Mutating a nanobody against the transcriptional regulator ModE

A lone cysteine, the only one in the target sequence, lay on a helical surface rich in glutamate, arginine and alanine. This surface belonged to ModE, a DNA-binding transcriptional regulator from Bacillota, and the binder facing it was a nanobody of 113 residues. All structures and binding outcomes described here were computed, and none was measured.

Target sequence: MDHLRYHLTVRLYRQDKSFGPGPMRLLRGVEEGGSLHQAAEAMGMSYSKAWTLLRKLEKEWGFTLLDRQPGGPKGGGSVLTPEGRDLLERYEAMCAQVEQAAQKAFAQYFQ

Starting nanobody: QVQLVESGGGLVQPGRSLRLSCAASGYTIRRAAMAWYRQAPGKQRELVASIFRRGITVYADSVKGRFTISRDNGKNTVYLQMNSLKPEDTAVYYCNVFGYDYWGQGTQVTVSS

Predicted starting complex, target first:
């Protein structure tokens, strides 16, 4: 009775590969931890798959999402490009606005 | 481990204000999207306000103009300033990273005569 709920997923396409929850989590993980390998591991995704996914998106969107992080203790970390940060922030902000609209509609029609 | 501790709730009369705080440890909020949610008895938890890395904010229509989300990166803390409180704002308020599925105990806000 009071346990009805909904979930939303937003996926953006320029061509074949969506920018959605998977790429978002990878980019958030790099932003937080500085490593694509660790971000992929945290999601249960192989580094090779994560790399292939992001390269496909970079080609389709026309800009890079990650740069190498120079000078780290291990010499091999990653950071988001300005374009990658912009995409991530805009996607997350869009998701928040869609969630607000969904909450309003859900209350109107199902509560 | 990431820890988010909410505080600042209480019982207040309609029209009054409260400021909620969310102290984070084990997690750097400067590089994160942060949000406040609330849950009233018998209802689904709802997104109230979000603040993104560059300072963009998003609010539920029901709180626009009354609530303000902000953060202090130096204190690693997120705030929710709640003005002109209404009985409909009564809920447990939760702070979280936007979209994460971790939930603490929250802080109770009760708006009642």
């Amino acid at each position: 009775m009071d346990h009805l709920r909904y979930h939303l997923t937003v996926r953006l396409y320029r061509q074949d590969k969506s920018f959605g929850p998977g790429p978002m989590r990878l980019l958030r993980g790099v932003e937080e931890g500085g490593s694509l390998h660790q971000a992929a591991e945290a999601m249960g995704m192989s580094y090779s798959k994560a790399w292939t996914l992001l390269r496909k998106l970079e080609k389709e969107w026309g800009f890079t999402l990650l740069d190498r992080q120079p000078g780290g203790p291990k010499g091999g970390g990653s950071v988001l490009t300005p374009e990658g940060r912009d995409l991530l922030e805009r996607y997350e902000a869009m998701c928040a606005q869609v969630e607000q609209a969904a909450q309003k509609a859900f209350a109107q029609y199902f509560q | 481990q990431v820890q988010l501790v909410e505080s600042g709730g209480g019982l207040v009369q309609p029209g009054r204000s409260l400021r909620l705080s969310c102290a984070a440890s084990g997690y750097t909020i400067r590089r994160a999207a942060m949000a406040w949610y609330r849950q009233a008895p018998g209802k689904q938890r709802e997104l109230v306000a979000s603040i993104f890395r560059r300072g963009i904010t998003v609010y539920a229509d029901s709180v626009k103009g009354r609530f303000t989300i902000s953060r202090d990166n130096g204190k690693n803390t997120v705030y929710l300033q709640m003005n002109s409180l209404k009985p409909e704002d009564t809920a447990v308020y939760y702070c979280n990273v936007f979209g994460y599925d971790y939930w603490g105990q929250g802080t109770q806000v009760t708006v009642s005569s």

Residues are numbered sequentially along each chain, without an antibody numbering scheme. In the starting model, the binder's CDR1 met target Glu31 and Glu32, its CDR2 lay along the helix bearing target Glu89 to Gln97, and its CDR3 reached target Arg28 and Cys95. The framework also took part, with binder Asp61 forming a salt bridge to target Lys104. Each mutant was made from the current lead, the best design up to that point, and all mutations were in the binder.

1. The first mutation, p.Phe98Glu in CDR3, had a clear predicted consequence for complex formation: a large loss. Binder Phe98 had rested against target Glu92, Cys95 and Ala96, whereas the mutant could not be placed reliably. A carboxylate was probably ill suited to a largely nonpolar patch bordered by glutamate. The starting design remained the lead.

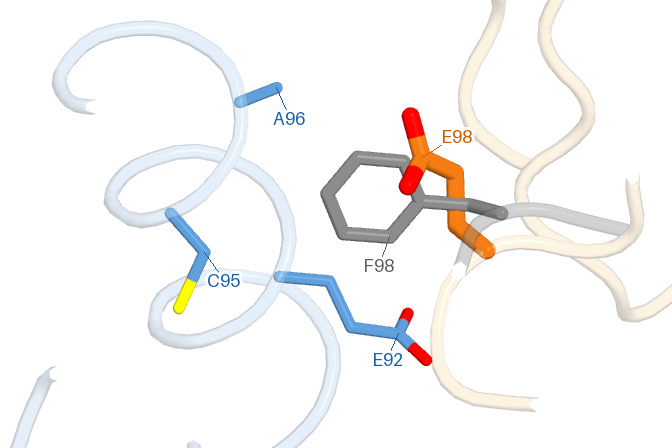
The p.Phe98Glu mutation beside target Glu92, Cys95 and Ala96, with the old side chain gray, the new one orange and target residues blue. These views use one predicted model apiece and draw its polar contacts as dashes; some don't hold up in repeat predictions, and the text doesn't count them.

2. Introducing p.Ile56Arg in CDR2 and p.Phe98Tyr in CDR3 gave an improvement in predicted binding. Binder Tyr98 still covered target Cys95 and Ala96, and added hydrogen bonds to their backbone and to target Glu99. Binder Arg56 only grazed the surface, where isoleucine had pressed against target Glu89. The tyrosine hydroxyl offered the likelier explanation, although the mutations were not tested apart. Both were carried forward.

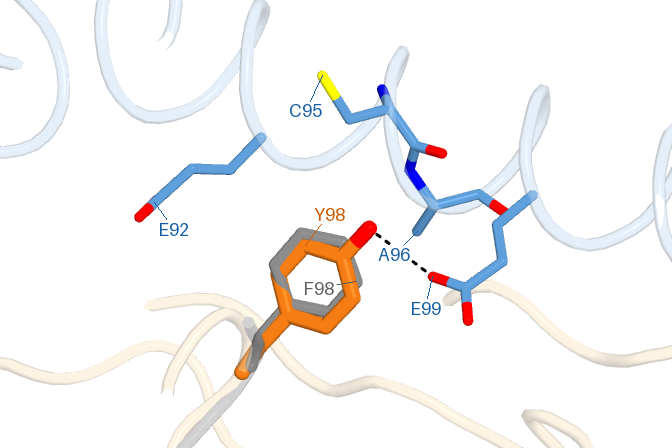
The p.Phe98Tyr mutation with target Glu92, Cys95, Ala96 and Glu99.

3. Upon p.Phe52Met in CDR2 and p.Gly99Asp in CDR3, the complex was predicted to form less readily. Binder Met52 retained phenylalanine's contacts with target Glu89, Glu92 and Ala93 but lost Ala96, and binder Leu47 no longer lay against target Gln100. Binder Asp99 brought a charge near target Met24, Arg25 and Arg28 without forming a salt bridge. Either mutation could have been responsible, and neither was kept.

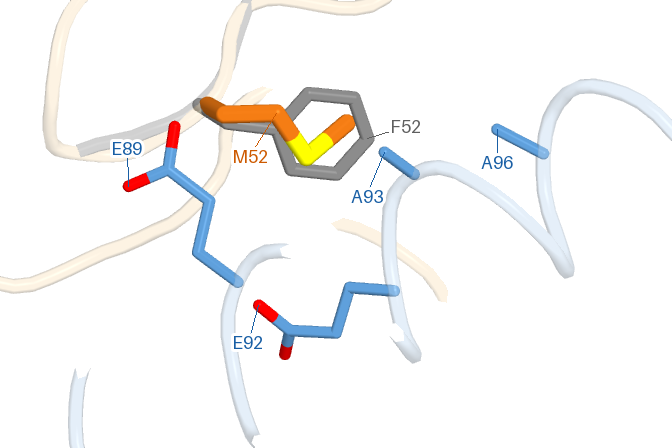
The p.Phe52Met mutation with target Glu89, Glu92, Ala93 and Ala96.

4. Judged against the current lead, p.Ser50Lys and p.Tyr59Gln in CDR2 conferred greatly diminished predicted binding. The original side chains had only brushed target Ala96 and Gln100, respectively, yet the mutant had no dependable binding arrangement. A long, charged lysine may have been hard to accommodate beside the alanine, but its effect could not be separated from that of the glutamine.

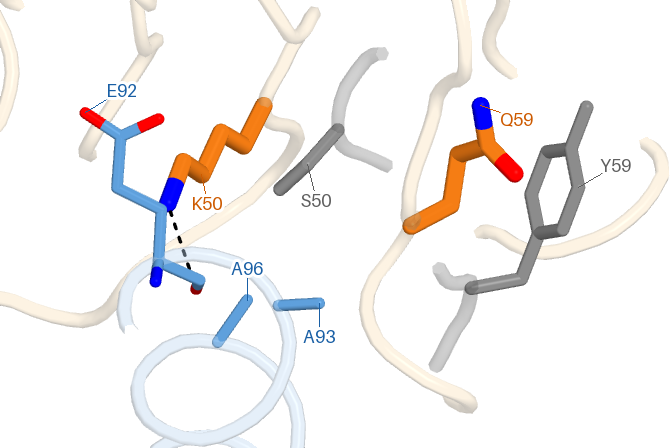
The p.Ser50Lys and p.Tyr59Gln mutations with target Glu92, Ala93 and Ala96.

5. For p.Phe52Leu with p.Val58Arg, both in CDR2, the computed consequence was a large loss in complex formation. Binder Val58 had sat against target Ala96 and Gln97, next to the stretch covered by binder Phe52. The mutant's position on the target was uncertain. Replacing a compact nonpolar group with arginine may have disturbed this fit, though the leucine could also have contributed.

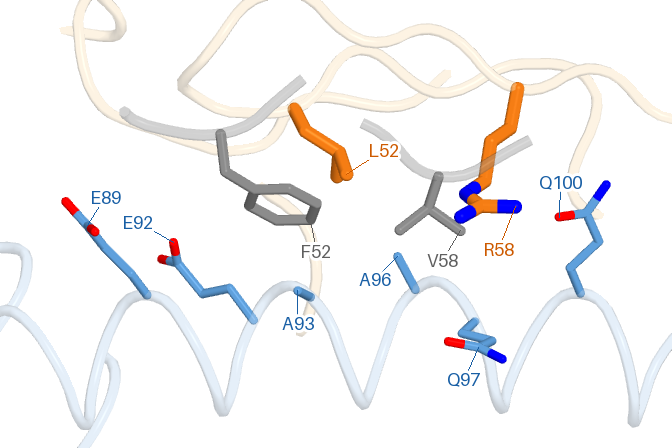
The p.Phe52Leu and p.Val58Arg mutations with target Glu89, Glu92, Ala93, Ala96, Gln97 and Gln100.

6. Introducing p.Ala33Tyr in CDR1 and p.Arg53Asn in CDR2 brought a steep decline in predicted binding. Binder Arg53 had formed a salt bridge with target Glu92 and leaned on Leu88, despite lying near the like charge of target Arg28. Binder Ala33 had scarcely reached target Glu92. No convincing complex emerged, perhaps because the ion pair was removed, or because tyrosine crowded the space alanine had occupied.

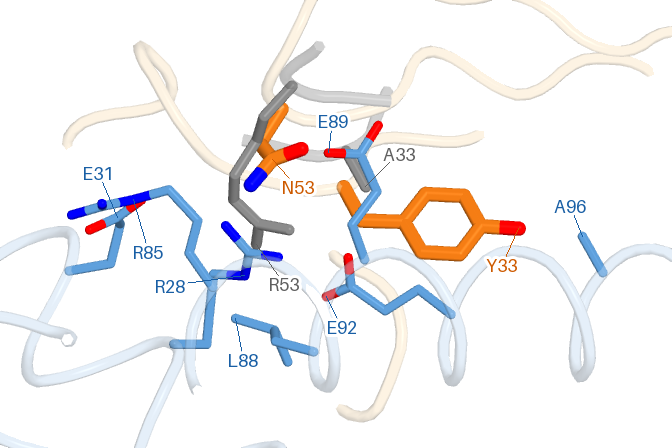
The p.Arg53Asn and p.Ala33Tyr mutations with target Arg28, Glu31, Arg85, Leu88, Glu89, Glu92 and Ala96.

7. Upon p.Phe52Asn alone, the modelled complex formed far less readily. The ring had spanned target Glu89, Glu92, Ala93 and Ala96, and the mutant settled into no reliable orientation. This showed that asparagine was a poor substitute in this lead, but it did not establish that the position required a ring.

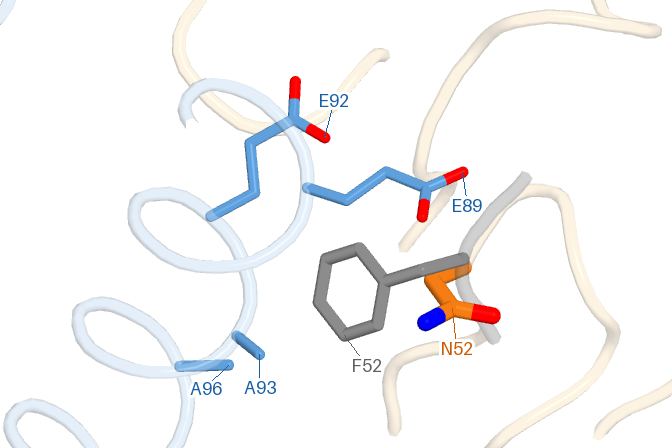
The p.Phe52Asn mutation with target Glu89, Glu92, Ala93 and Ala96.

8. Compared with the current lead, p.Arg56Trp in CDR2 and p.Tyr100Glu in CDR3 conferred essentially no change in predicted binding. Binder Trp56 lay against target Glu89, Arg90 and Ala93, which arginine had only skimmed. Binder Glu100 exchanged tyrosine's packing against target Arg28 for a salt bridge. Meanwhile, binder Arg54 came near the like charge of target Arg90. Gains and costs may have cancelled, and the lead was retained.

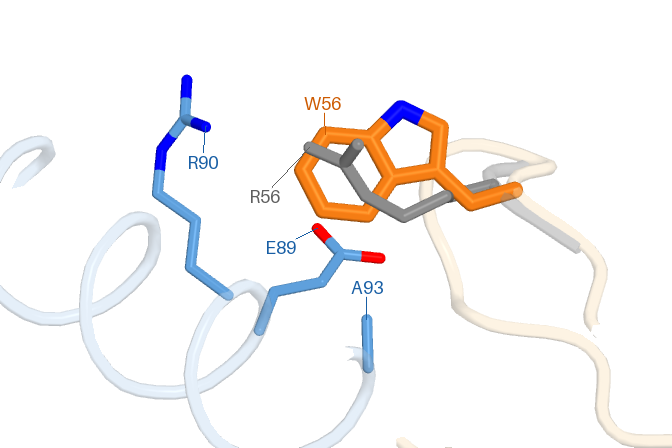
The p.Arg56Trp mutation with target Glu89, Arg90 and Ala93.

9. The single mutation p.Ser50Asp led to a large predicted loss in complex formation. Serine had made only glancing contact with target Ala96, and the mutant could not be positioned with confidence. Together with the earlier lysine mutant, this suggested that binder position 50 occupied a confined space unsuited to either charge.

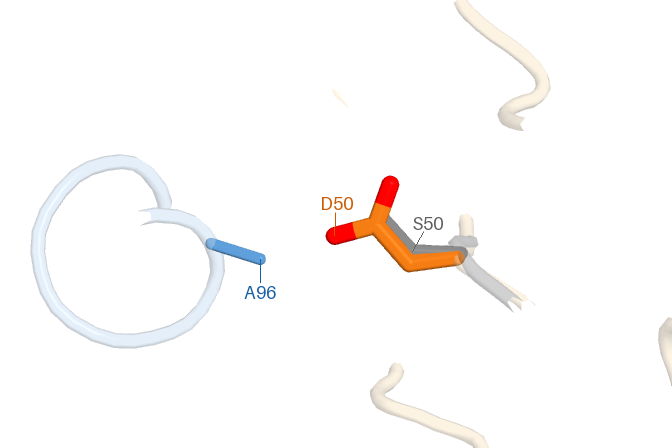
The p.Ser50Asp mutation near target Ala96, with the mutant superimposed on the earlier design's pose.

10. Introducing p.Phe52Asn with p.Tyr98Ile produced a sharp decline in predicted binding and left the binding mode unresolved. Isoleucine could not supply the side-chain hydrogen bonds that binder Tyr98 had made around target Cys95, Ala96 and Glu99. However, the asparagine had been highly unfavorable by itself, so this mutant revealed little about isoleucine.

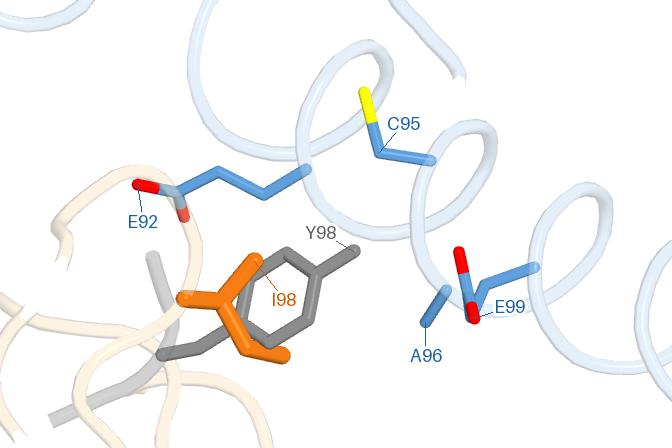
The p.Tyr98Ile mutation with target Glu92, Cys95, Ala96 and Glu99.

11. Upon p.Arg31Lys in CDR1 and p.Tyr98Asp in CDR3, the complex was expected to form much less readily. No trustworthy model of it was obtained. Lysine preserved the charge with which binder Arg31 had paired with target Glu31, whereas aspartate replaced a ring with a short acid near target Glu92 and Glu99. The aspartate was the likelier cause, given the earlier result with glutamate.

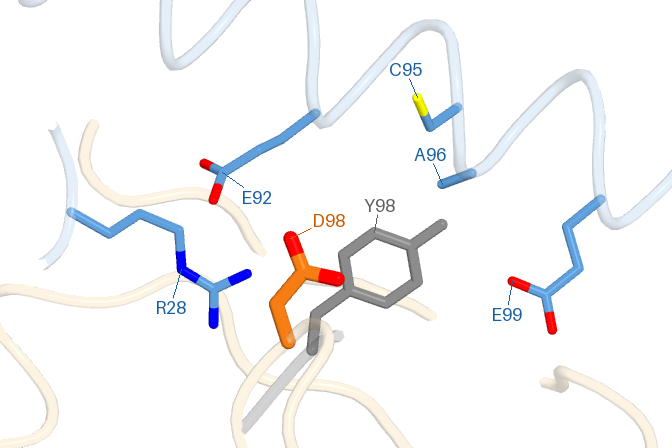
The p.Tyr98Asp mutation near target Arg28, Glu92, Cys95, Ala96 and Glu99, with the mutant superimposed on the earlier design's pose.

12. Judged against the current lead, p.Phe52His and p.Tyr98Trp conferred greatly reduced predicted binding. Both positions remained aromatic, yet the mutant found no well-defined place on the target helix. Histidine was smaller and more polar than phenylalanine, while tryptophan was bulkier than tyrosine and lacked the hydroxyl to reach target Glu99. Aromatic character alone was apparently insufficient at one or both positions.

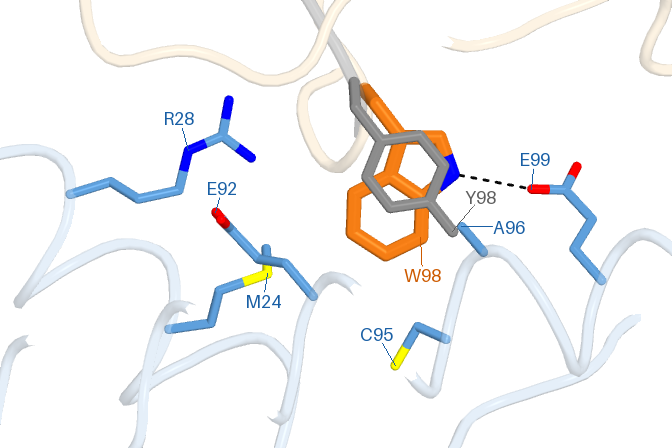
The p.Tyr98Trp mutation with target Met24, Arg28, Glu92, Cys95, Ala96 and Glu99.

13. For p.Gly99Leu in CDR3, the computed consequence for complex formation was a gain. Glycine had made only marginal contact with target Arg28, whereas binder Leu99 nestled against target Met24 and Cys95. These nonpolar, sulfur-containing side chains were natural partners for leucine, and covering them probably accounted for the gain. Aspartate had made no such packing contacts here. This mutant became the lead.

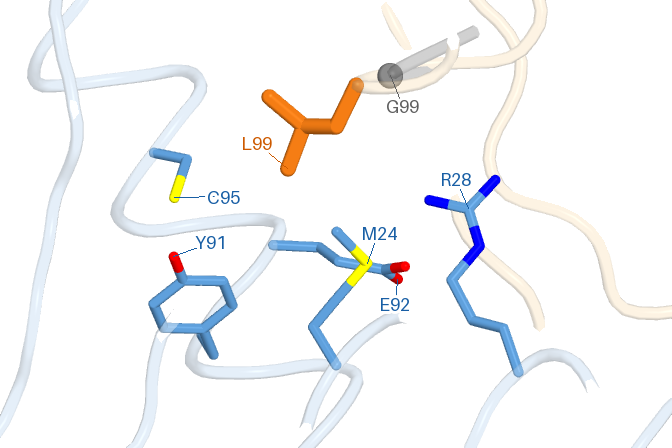
The p.Gly99Leu mutation with target Met24, Arg28, Tyr91, Glu92 and Cys95.

14. Introducing p.Tyr98Arg caused a large decline in predicted binding. Although target Glu92 and Glu99 offered opposite charges nearby, the mutant adopted no credible binding arrangement. A flexible, charged chain presumably could not replace a ring seated on target Cys95 and Ala96. Each sign of charge had now proved unfavorable here as a single mutation.

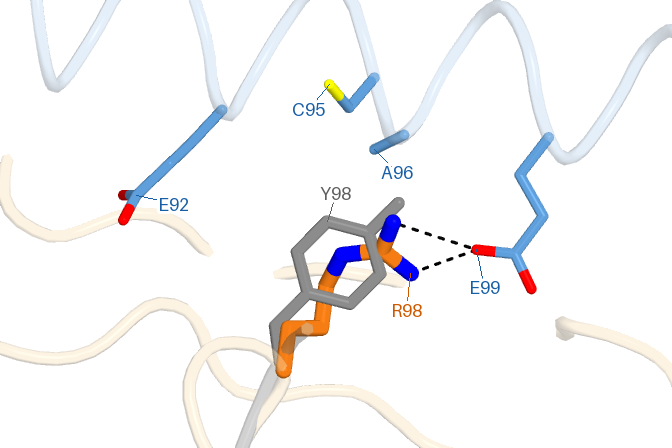
The p.Tyr98Arg mutation with target Glu92, Cys95, Ala96 and Glu99.

15. Upon p.Arg54Leu in CDR2 and p.Tyr100Arg in CDR3, the modelled complex formed more readily. Position 54 gave up salt bridges to target Asp86 and Glu89, but leucine packed against both and against Arg85, while its backbone hydrogen-bonded to Glu89. Binder Arg100 formed a salt bridge with target Glu32, where tyrosine had rested on target Arg28. Binder Val58 also gained contact with target Ala93. The benefit could not be assigned to either mutation, and both were carried forward.

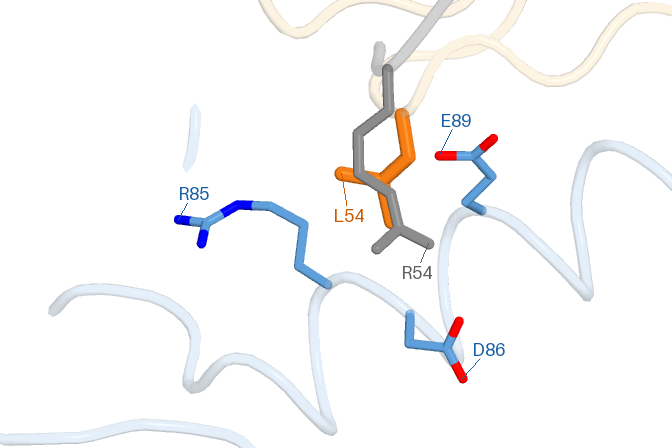
The p.Arg54Leu mutation with target Arg85, Asp86 and Glu89.

16. Relative to the current lead, p.Arg31Lys conferred no appreciable change in predicted binding. Lysine still lay against target Glu31 but lost both the salt bridge to it and the close approach to positively charged target Arg85. These effects may have offset each other. The result also pointed further to aspartate as the cause in mutant 11. Binder Arg31 was retained.

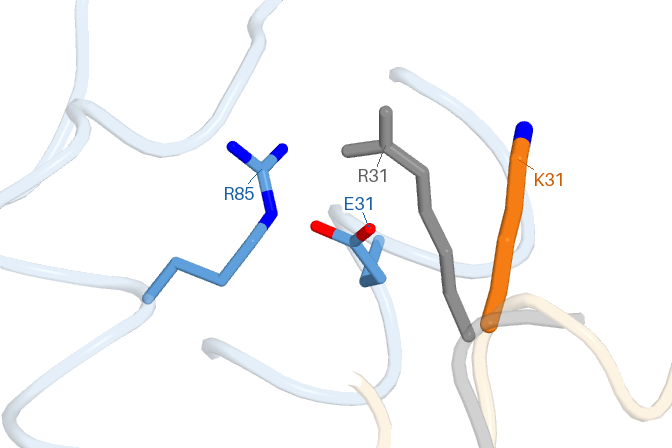
The p.Arg31Lys mutation with target Glu31 and Arg85.

17. The predicted consequence of p.Phe52Asp for complex formation was a gain. Aspartate gave up the ring's packing and only grazed target Ala93, while binder Leu47 lost contact with target Ala96 and Gln100. Elsewhere, binder Arg31 gained a backbone hydrogen bond to target Arg28, binder Gln44 regained contact with target Tyr6, and binder Arg53 traded proximity to target Arg28 for proximity to Arg85. The contacts did not readily explain the gain, particularly as asparagine had fared so poorly in an earlier lead. The mutation was carried forward.

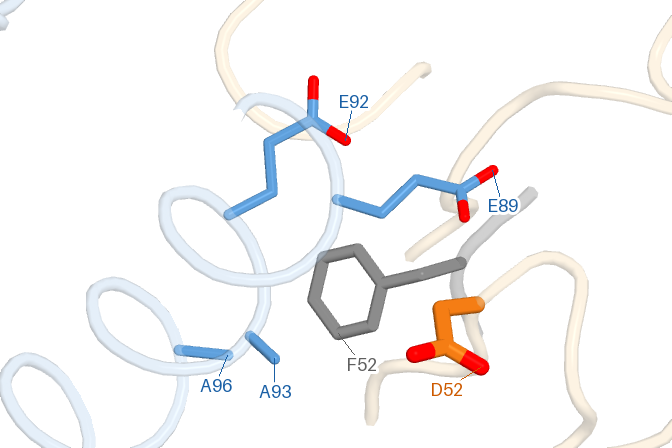
The p.Phe52Asp mutation with target Glu89, Glu92, Ala93 and Ala96.

18. Introducing p.Tyr98Leu and p.Tyr102Arg in CDR3 gave a steep decline in predicted binding. Binder Leu98 still touched target Glu92 and Ala96 but lost Cys95 and the tyrosine's hydrogen bonds. Binder Arg102 made no lasting contact, whereas tyrosine had hydrogen-bonded to target Glu32. Binder Tyr37 also parted from target Glu99, and binder Arg31 lost its salt bridge. These polar losses probably outweighed the contacts that binder Leu47 recovered.

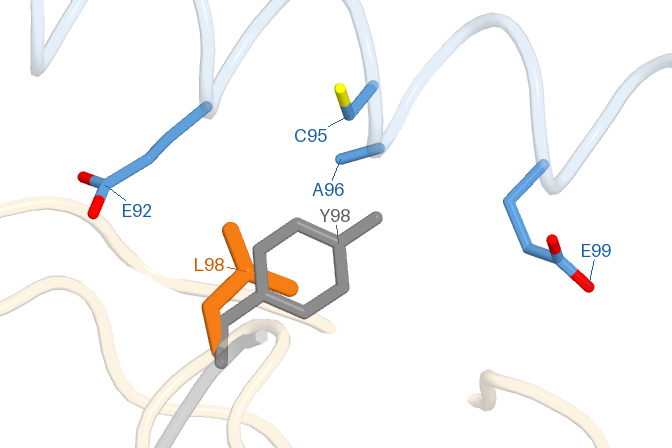
The p.Tyr98Leu mutation with target Glu92, Cys95, Ala96 and Glu99.

19. Upon p.Val58Gln and p.Tyr98Asn, the complex was predicted to form far less readily, and its geometry was uncertain. Binder Val58 had covered target Ala96, Gln97 and Gln100, and binder Tyr98 the adjoining surface. Two polar amides probably made poor replacements around the alanine, although their separate effects were unknown. Neither was kept.

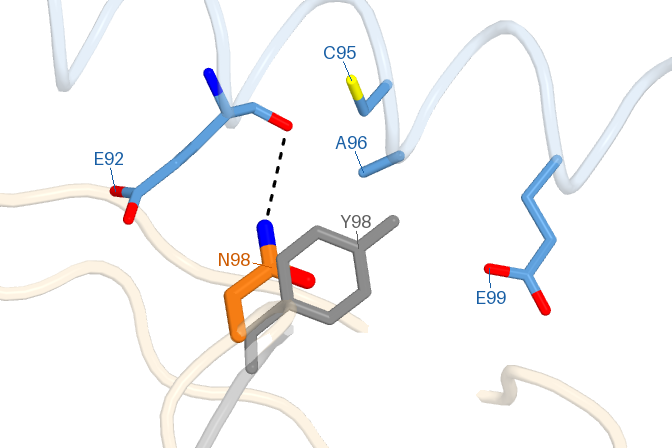
The p.Tyr98Asn mutation with target Glu92, Cys95, Ala96 and Glu99.

The best design overall was mutant 17, which carried p.Phe52Asp, p.Arg54Leu, p.Ile56Arg, p.Phe98Tyr, p.Gly99Leu and p.Tyr100Arg. Its interface was modelled with confidence, and its predicted binding was far better than that of the starting nanobody.

Final nanobody: QVQLVESGGGLVQPGRSLRLSCAASGYTIRRAAMAWYRQAPGKQRELVASIDRLGRTVYADSVKGRFTISRDNGKNTVYLQMNSLKPEDTAVYYCNVYLRDYWGQGTQVTVSS

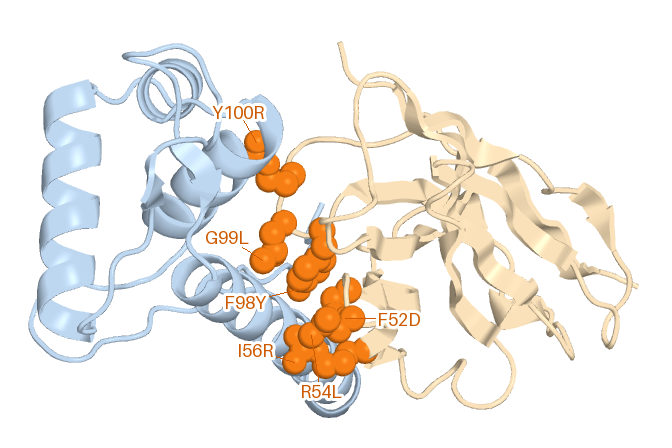
The whole final complex, with the target pale blue, the binder pale orange and side chains that differ from the start as orange spheres.

The predictions favored nonpolar cover for target Met24, Cys95 and Ala96, supplied by tyrosine at binder position 98, leucine at 99 and valine at 58. The tyrosine also provided hydrogen bonds, and every mutant that replaced it fared much worse. Around this core, they favored designs with partners for the target's charges: binder Arg31 for Glu31, Arg53 for Glu89, Tyr37 for Glu99, Asp61 for Lys104, and Tyr27, Arg100 and Tyr102 for Glu32. Few of these were tested singly, and lysine served about equally at position 31.

Binder positions 54, 56 and 100 accepted varied chemistry in paired mutations. Position 52 favored aspartate in the late lead, for unclear reasons. The predictions argued most directly against charge at binder position 98, against replacing the small Ser50 with a charged residue, and against asparagine at 52, and more tentatively against long polar side chains at 58.